The target is the small ribosomal subunit protein bS6 from Leptospirillum. Its binding site lies across a face of beta strands and the neighbouring loops, where hydrophobic side chains sit among polar and charged ones.

Target sequence: MSAFYECVLLLKSQLTDEESAATVSRFTNLIESKSGTVHHIQKMGRKRMAYELNKEKRAEYVVLYLELQNPSDIAELDRQARIDERVVKSMIVRKEKLNFPKSDSSQEESLSDQDDSAILEGDAH

Starting sequence of the helical, 63-residue minibinder: SDLYDRMKSFMSPENQQGVYEIFYLLQKRGLPPTPENIRSVAEELHGDNPDFMKEFEEFLKLQ

A model of the two together, with the target as the first chain:
């Protein structure tokens, strides 16, 4: 059965926007090549990392909201993140359902059965 | 799970990344995401960040 994940990629903070986008595309392409789905990409910008996240002080945080048809494929995603020189760290959290914020005001709402109030984001983000 | 999503939605954009770090560490340690465990990890990771801790404590009051 399918499994849901939030995969947080911590990218080197000195990457250009083009390099960041290329890195993210490698992972989304990997997921799709495994018949998985990338439901949403949340770009959070550069942030200071917590102490136990690999001694780099800052990273670019990008969250992939994923559905995998074969749960074992998450291990391959993790392995590919570990060998990519542009990825400082990946943090993978398994979910029963995905809830993600809207990324703009283009008015595409996603409702989730996990929470009756999944529409709390409103229109103006 | 539900607490995770609510905390992510509550925290300001400047502090939202800290929620991922907290819940990842709980998962890695095999700890259930109870308010007690969340607070312990939040203090461990972000105790030196008063802006984060202020928002975090406000969130907990509402739960």
């Amino acid at each position: 059965m399918s499994a849901f994940y939030e995969c947080v990629l911590l990218l080197k903070s000195q990457l250009t926007d083009e390099e960041s986008a290329a890195t993210v595309s490698r992972f989304t392409n990997l997921i799709e090549s495994k018949s998985g789905t990338v439901h949403h990409i949340q770009k959070m910008g550069r942030k200071r990392m917590a102490y136990e996240l690999n001694k780099e002080k800052r990273a670019e945080y990008v969250v992939l909201y994923l559905e995998l048809q074969n749960p074992s494929d998450i291990a391959e995603l993790d392995r590919q993140a570990r060998i990519d020189e542009r990825v400082v760290k990946s943090m993978i959290v398994r979910k029963e359902k995905l809830n993600f914020p809207k990324s703009d005001s283009s008015q595409e709402e996603s409702l989730s059965d996990q929470d009756d109030s999944a529409i709390l984001e409103g229109d103006a983000h | 799970s539900d607490l995770y999503d609510r905390m992510k939605s509550f925290m300001s954009p400047e502090n939202q990344q800290g929620v991922y770090e907290i819940f990842y560490l709980l998962q890695k340690r095999g700890l259930p995401p109870t308010p007690e465990n969340i607070r312990s990890v939040a203090e461990e990771l972000h105790g030196d960040n008063p802006d984060f801790m202020k928002e975090f404590e406000e969130f907990l009051k509402l739960q």

Every structure and every effect on binding described here comes from computation, not experiment.

## Variant 1

Are D2T and Y24M favourable or unfavourable for binding? Binder D2 has no lasting target contact, while Y24, in helix 2, rests against target M91.

Favourable, by prediction, and both are carried forward. The binder shifts, and M24 reaches target V8, L10, K89 and M91. Flexible methionine probably fits this largely hydrophobic patch better than a rigid ring, though its effect is not separated from D2T.

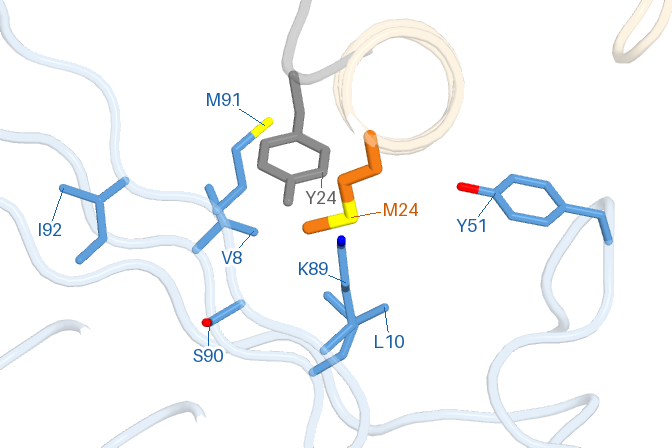
Y24M near target V8, L10, K89 and M91, with the old side chain gray, the new one orange and target residues blue. In every panel, a dashed line is a polar contact in that particular model; only those that persist from model to model count as bonds in the text.

## Variant 2

Does binding survive Y4D, Q17Y and M24I intact? Binder Y4 hydrogen-bonds to target E6 and touches V93. Binder Q17 meets target K47, Y61 and the R48 backbone, and M24 covers the hydrophobic patch.

No, predicted binding weakens greatly. In a shifted pose, D4 trades the tyrosine's contacts for a salt bridge to target K95, Y17 adds target M44 but loses the backbone hydrogen bond, and I24 misses target V8. Any of these losses could contribute.

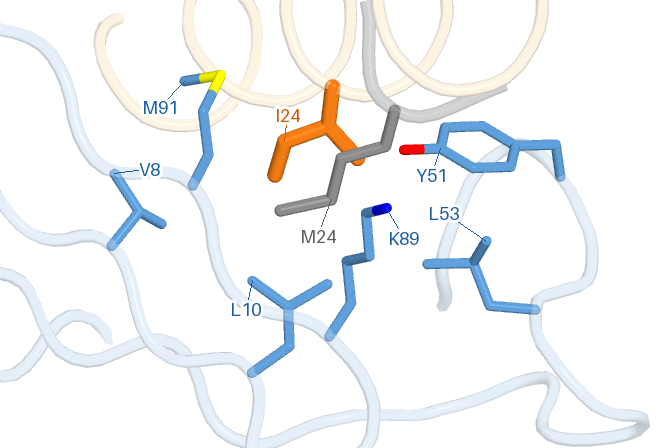
M24I beside target V8, L10, K89 and M91.

## Variant 3

Do M24Y, Q27L and L45P make a better or a worse binder? M24 occupies the hydrophobic patch, Q27 grazes target K89 to M91, and L45 leans on target A50 and Y51.

A far worse one is predicted, and it cannot be placed reliably on the target. Proline may disrupt helix 3, but there are no contacts to confirm a cause.

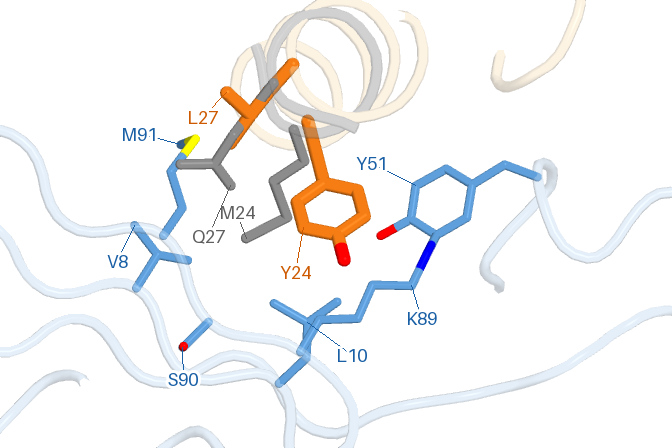
M24Y and Q27L with target L10, K89, S90 and M91.

## Variant 4

Where does Q17P land relative to the best design so far? Binder Q17 lies against target K47 and Y61 and hydrogen-bonds to the R48 backbone.

Above it in the predictions, so P17 stays. Proline gives up the hydrogen bond but keeps target K47 and Y61 and adds M44. Its compact nonpolar ring may suit this surface, and proline is generally easier to accommodate early in a helix, as here.

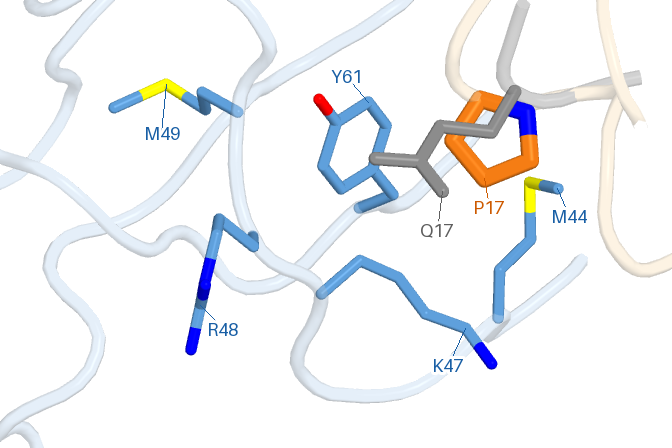
Q17P among target M44, K47, R48 and Y61.

## Variant 5

What affinity change is expected from E21Y and L45Y? Binder E21 touches target M49 and A50, hydrogen-bonding to the A50 backbone and Y61. Binder L45 contacts target Y51.

A large predicted decrease. Y21 lies against target M49, A50 and L53, and Y45 against target A50 and Y51. Both hydrogen bonds disappear, and the added packing apparently cannot compensate.

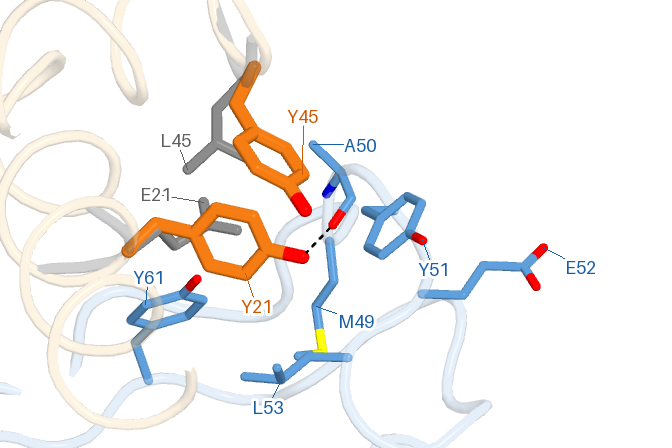
E21Y and L45Y near target A50, Y51 and L53, with the old binder overlaid on the new pose.

## Variant 6

Is E21Y alone favourable or unfavourable? It replaces the same carboxylate that bonds to target A50 and Y61, leaving binder L45 unchanged.

Strongly unfavourable in the model, with no dependable pose. This mutation is therefore damaging without L45Y, probably because a bulky ring cannot reproduce the carboxylate's hydrogen-bond geometry.

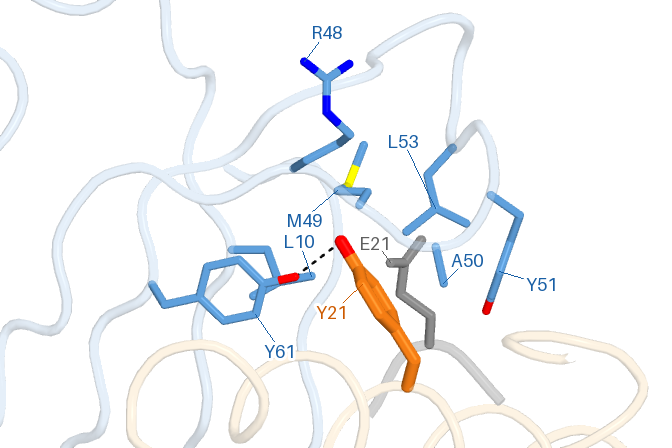
E21Y with target M49, A50 and Y61.

## Variant 7

Does binding survive P13A, P17I and L25I intact? Binder P13 has no regular partner, P17 meets target M44, K47 and Y61, and L25 only brushes target Y51.

No, it is predicted to weaken. I17 keeps proline's partners and I25 settles against target Y51, but the binder moves and E21 loses its hydrogen bond to target Y61. That indirect loss may outweigh the added packing.

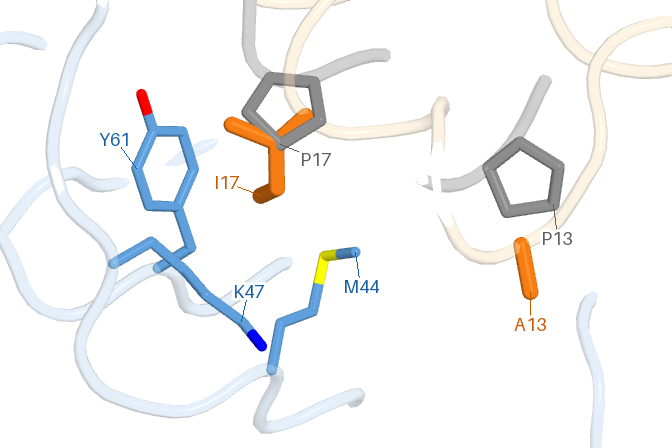
P17I and P13A near target M44, K47 and Y61.

## Variant 8

Would you judge the binder better or worse with P13Y and L25F? P13 makes no persistent contact, and L25 just reaches target Y51.

Better, as computed, and both mutations are kept. Y13 contacts target M44 and S106, and F25 rests on target Y51. Binder Y20 also exchanges target M44 for M91. The two larger rings plausibly cover surface that was underused, though their separate contributions are unknown.

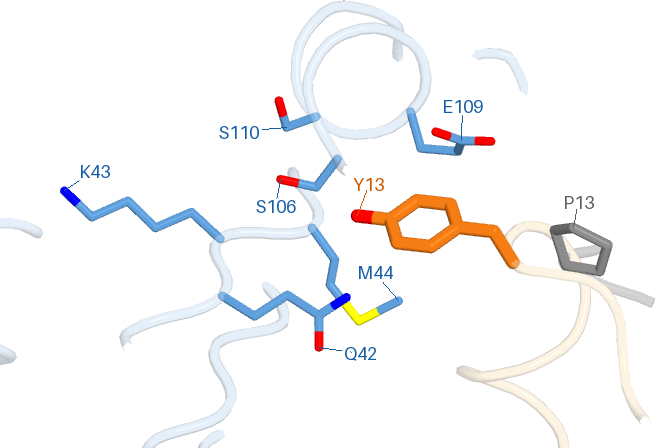
P13Y beside target Q42, M44 and S106.

## Variant 9

Where do Y13A and M24Y place the binder against the best design so far? Y13 touches target M44 and S106, while M24 spans target V8, L10 and K89 to M91.

Far below it in predicted binding. The pose changes, A13 hardly reaches target M44, and Y24 loses target V8 and L10. Poorer hydrophobic contact at both positions is the likely cost.

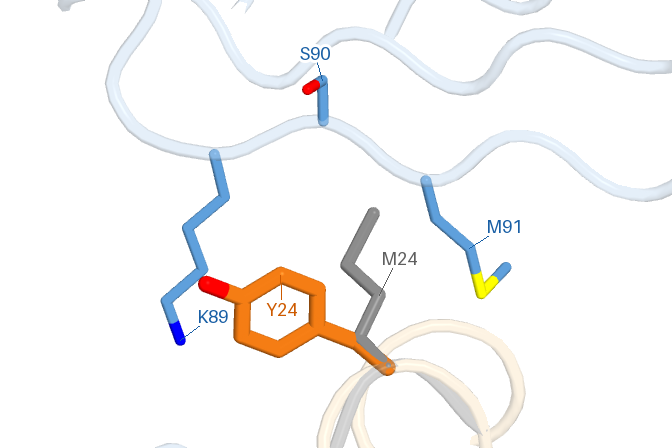
M24Y by target K89, S90 and M91, with the old binder overlaid on the new pose.

## Variant 10

What is the expected affinity change for Y4A? Binder Y4, in helix 1, hydrogen-bonds to target E6 and lies against V93.

A steep computed decrease. Alanine holds neither contact, and the binder repositions. This single mutation suggests that tyrosine anchors helix 1 by combining a polar tip with a broad packing surface.

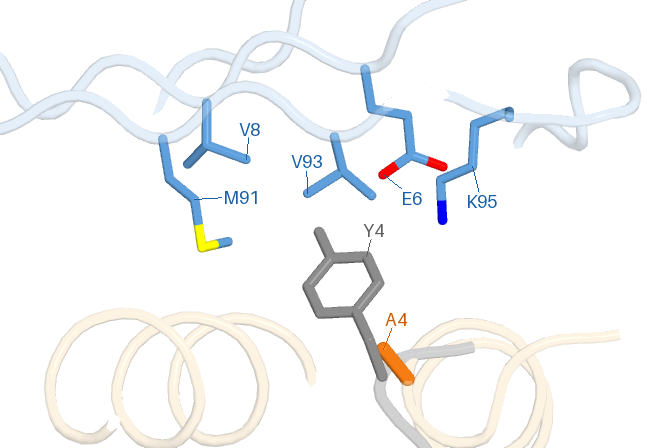
Y4A near target E6, V93 and K95.

## Variant 11

Are D5V and E14R favourable or unfavourable? Binder D5 forms a salt bridge with target K95, whereas E14 has no stable partner on the target.

Very unfavourable, by prediction, and the binding arrangement is uncertain. Valine cannot form the salt bridge, and both mutations make the binder more positive, which may suit this lysine-bearing site poorly.

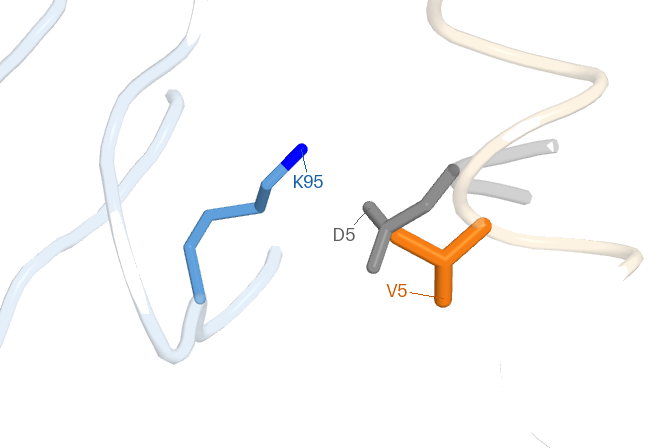
D5V and target K95, with the variant overlaid on the earlier design's pose.

## Variant 12

Does binding come through Y13P and M24Y intact? Both restore starting residues, replacing Y13 against target M44 and S106, and M24 on the hydrophobic patch.

No, modelled binding weakens sharply. P13 has no lasting contact, and Y24 retains only target K89 and M91. Binder Q27 gains a hydrogen bond to the target's I92 backbone, apparently too little to offset the lost packing.

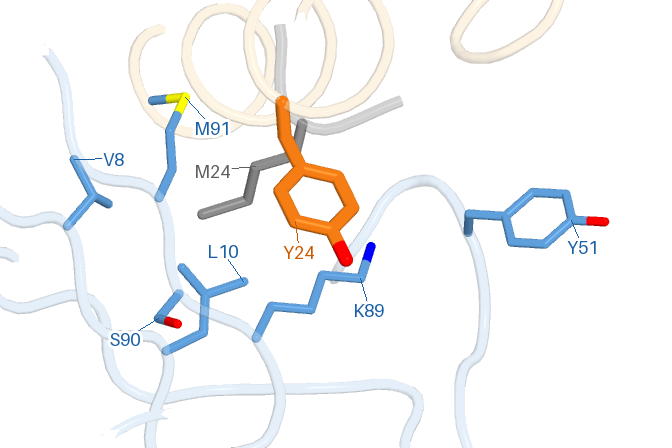
M24Y with target V8, L10, K89 and M91.

## Variant 13

Do P17L and Y20H give a better or a worse binder? P17 touches target M44, K47 and Y61, and Y20 covers target V8, V63 and M91.

A much worse one, in the model. L17 loses target M44, and H20 loses target V63 despite gaining a hydrogen bond to Y61. Smaller, more polar histidine may cover the strands less well, but either mutation could be responsible.

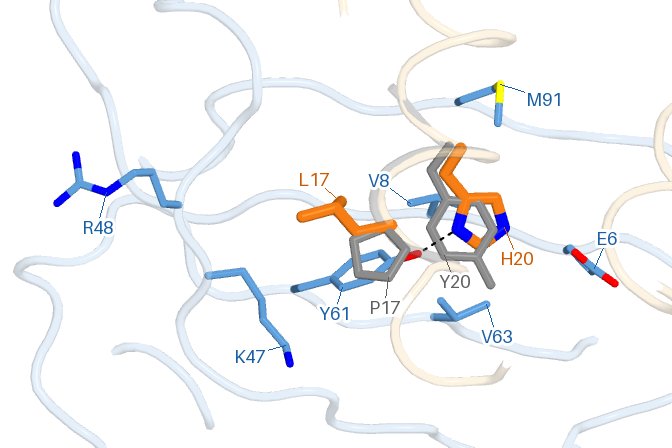
Y20H and P17L near target V8, K47, Y61 and V63.

## Variant 14

Where does the variant with Y4R and E21M land? Binder Y4 engages target E6 and V93, while E21 hydrogen-bonds to target A50 and Y61.

It is predicted to fall far below the best design so far, with no trustworthy placement. Methionine cannot replace the carboxylate's hydrogen bonds, and arginine lacks tyrosine's ring, so two anchors may be disturbed at once.

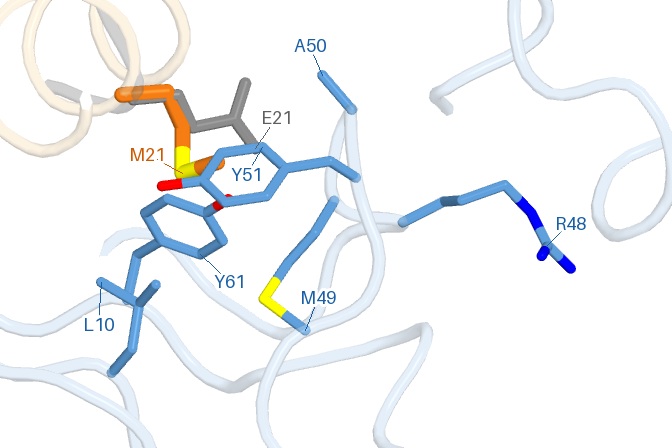
E21M near target A50 and Y61, with the variant overlaid on the earlier design's pose.

## Variant 15

How is affinity expected to change with D5Y and Q16N? Binder D5 pairs with target K95, and Q16 skims target Q42 and M44.

A large decrease is expected, and the model settles on no clear pose. Removing the charge opposite target K95 is again a plausible cause, although D5 is never mutated alone.

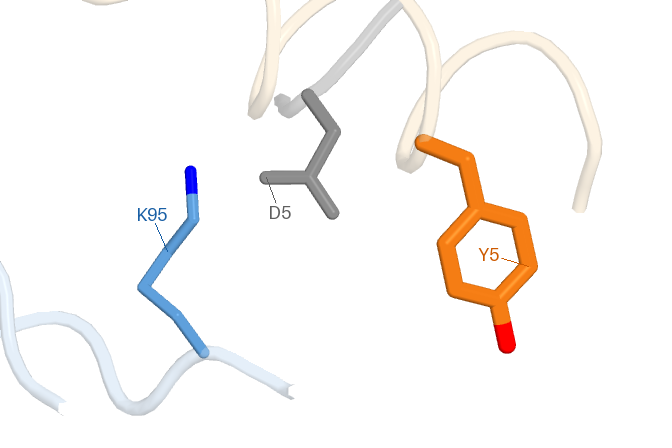
D5Y and target K95, with the variant overlaid on the earlier design's pose.

## Variant 16

Are Q16L, M24F and Q27E favourable or unfavourable together? Binder Q16 lightly contacts target Q42 and M44, M24 fills the hydrophobic patch, and Q27 rests on target M91.

Strongly unfavourable, as computed. Yet L16 meets target M44, F24 keeps methionine's partners, and E27 forms a salt bridge with target K89. Binder residues 20 and 27 lose their packing against target M91, but the contacts do not clearly explain so large a drop.

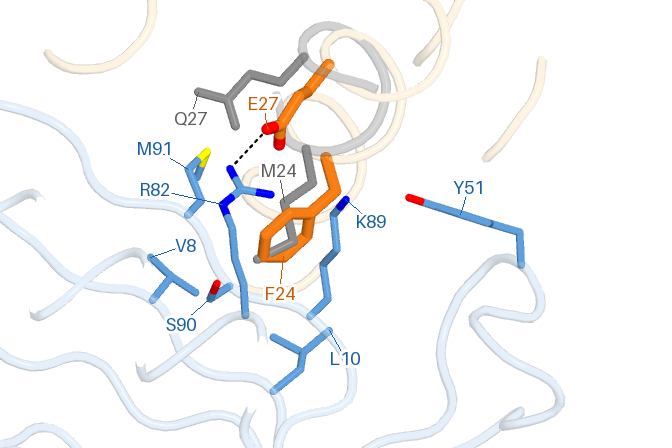
M24F and Q27E beside target V8, L10, K89 and M91.

## Variant 17

Does binding survive Q16L, E21D and L60E intact? Binder Q16 grazes target Q42 and M44, E21 bonds to target A50 and Y61, and L60, in helix 4, has no regular target contact.

Yes, and predicted binding improves, so all three are kept. L16 nestles against target M44 and P101, while the shorter D21 preserves both hydrogen bonds. Binder Y13 gains a hydrogen bond to target Q42. Added hydrophobic contact and a less flexible carboxylate may both help, but no mutation is isolated.

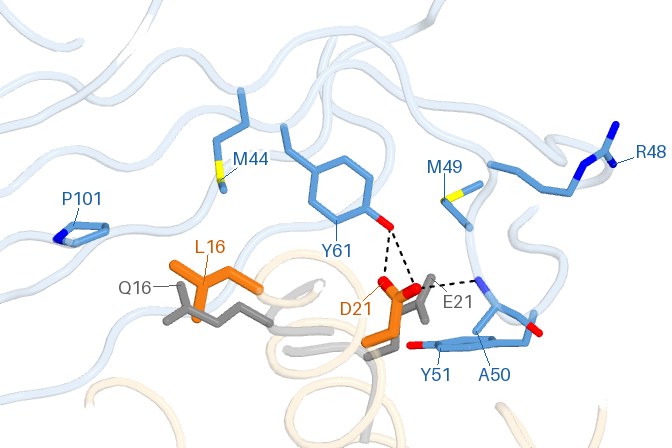
E21D and Q16L among target M44, A50, Y61 and P101.

## Variant 18

Is the binder better or worse with Y13Q, D21V and H46F? Y13 contacts target Q42, M44 and P101, D21 hydrogen-bonds to target A50 and Y61, and H46 brushes target A50.

Far worse, by prediction, with no reliable pose to inspect. Valine's side chain cannot make aspartate's hydrogen bonds, and glutamine lacks tyrosine's broad ring, so both are plausible causes.

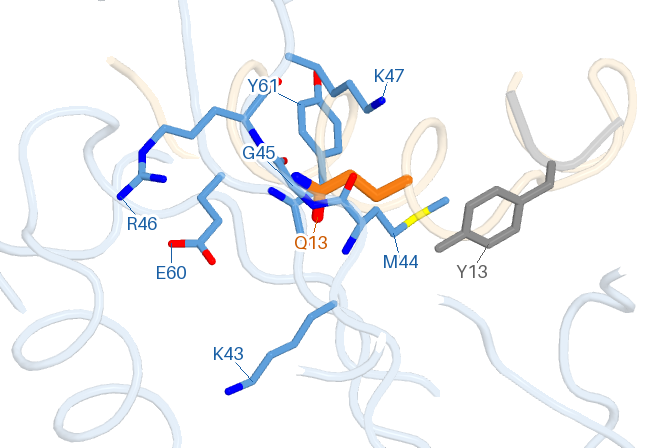
Y13Q near target M44, K47 and Y61, with the variant overlaid on the earlier design's pose.

## What does this target want from a binder?

Variant 17 is the best design overall, with far better predicted binding than the start and a confidently modelled interface. It carries D2T, P13Y, Q16L, Q17P, E21D, Y24M, L25F and L60E.

Final sequence: STLYDRMKSFMSYENLPGVYDIFMFLQKRGLPPTPENIRSVAEELHGDNPDFMKEFEEFEKLQ

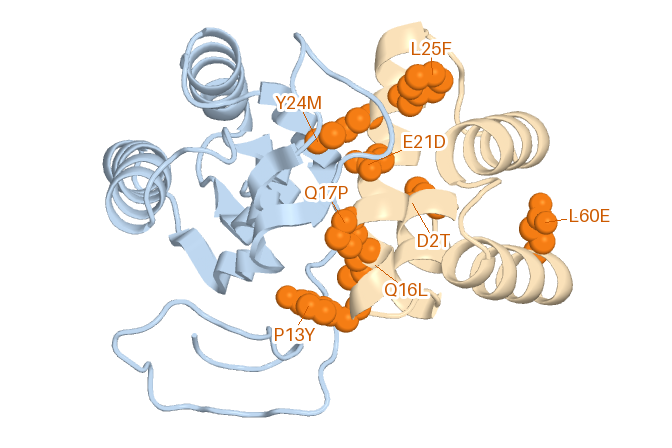
The final complex, with the target pale blue, the binder pale orange and side chains that differ from the start as orange spheres.

The predictions favour a largely hydrophobic face on binder helix 2. Flexible M24 reaches target V8, L10 and M91, and aromatic Y20 covers target V8, Y61 and V63. Aromatic Y13, nonpolar L16 and compact P17 surround target M44, while F25 meets target Y51.

They also favour polar anchors around that face: a carboxylate at binder position 21 for the target's A50 backbone and Y61, tyrosine at 4 for target E6 and V93, and probably an acid at 5 for target K95. Binder K8, never mutated, adds a salt bridge to target E6.

The clearest things to avoid are alanine at 4 and tyrosine at 21, each harmful alone in the predictions. Combined mutations also argue, less directly, against aromatic rings at 24, histidine at 20, proline at 45 and removing the charge at 5.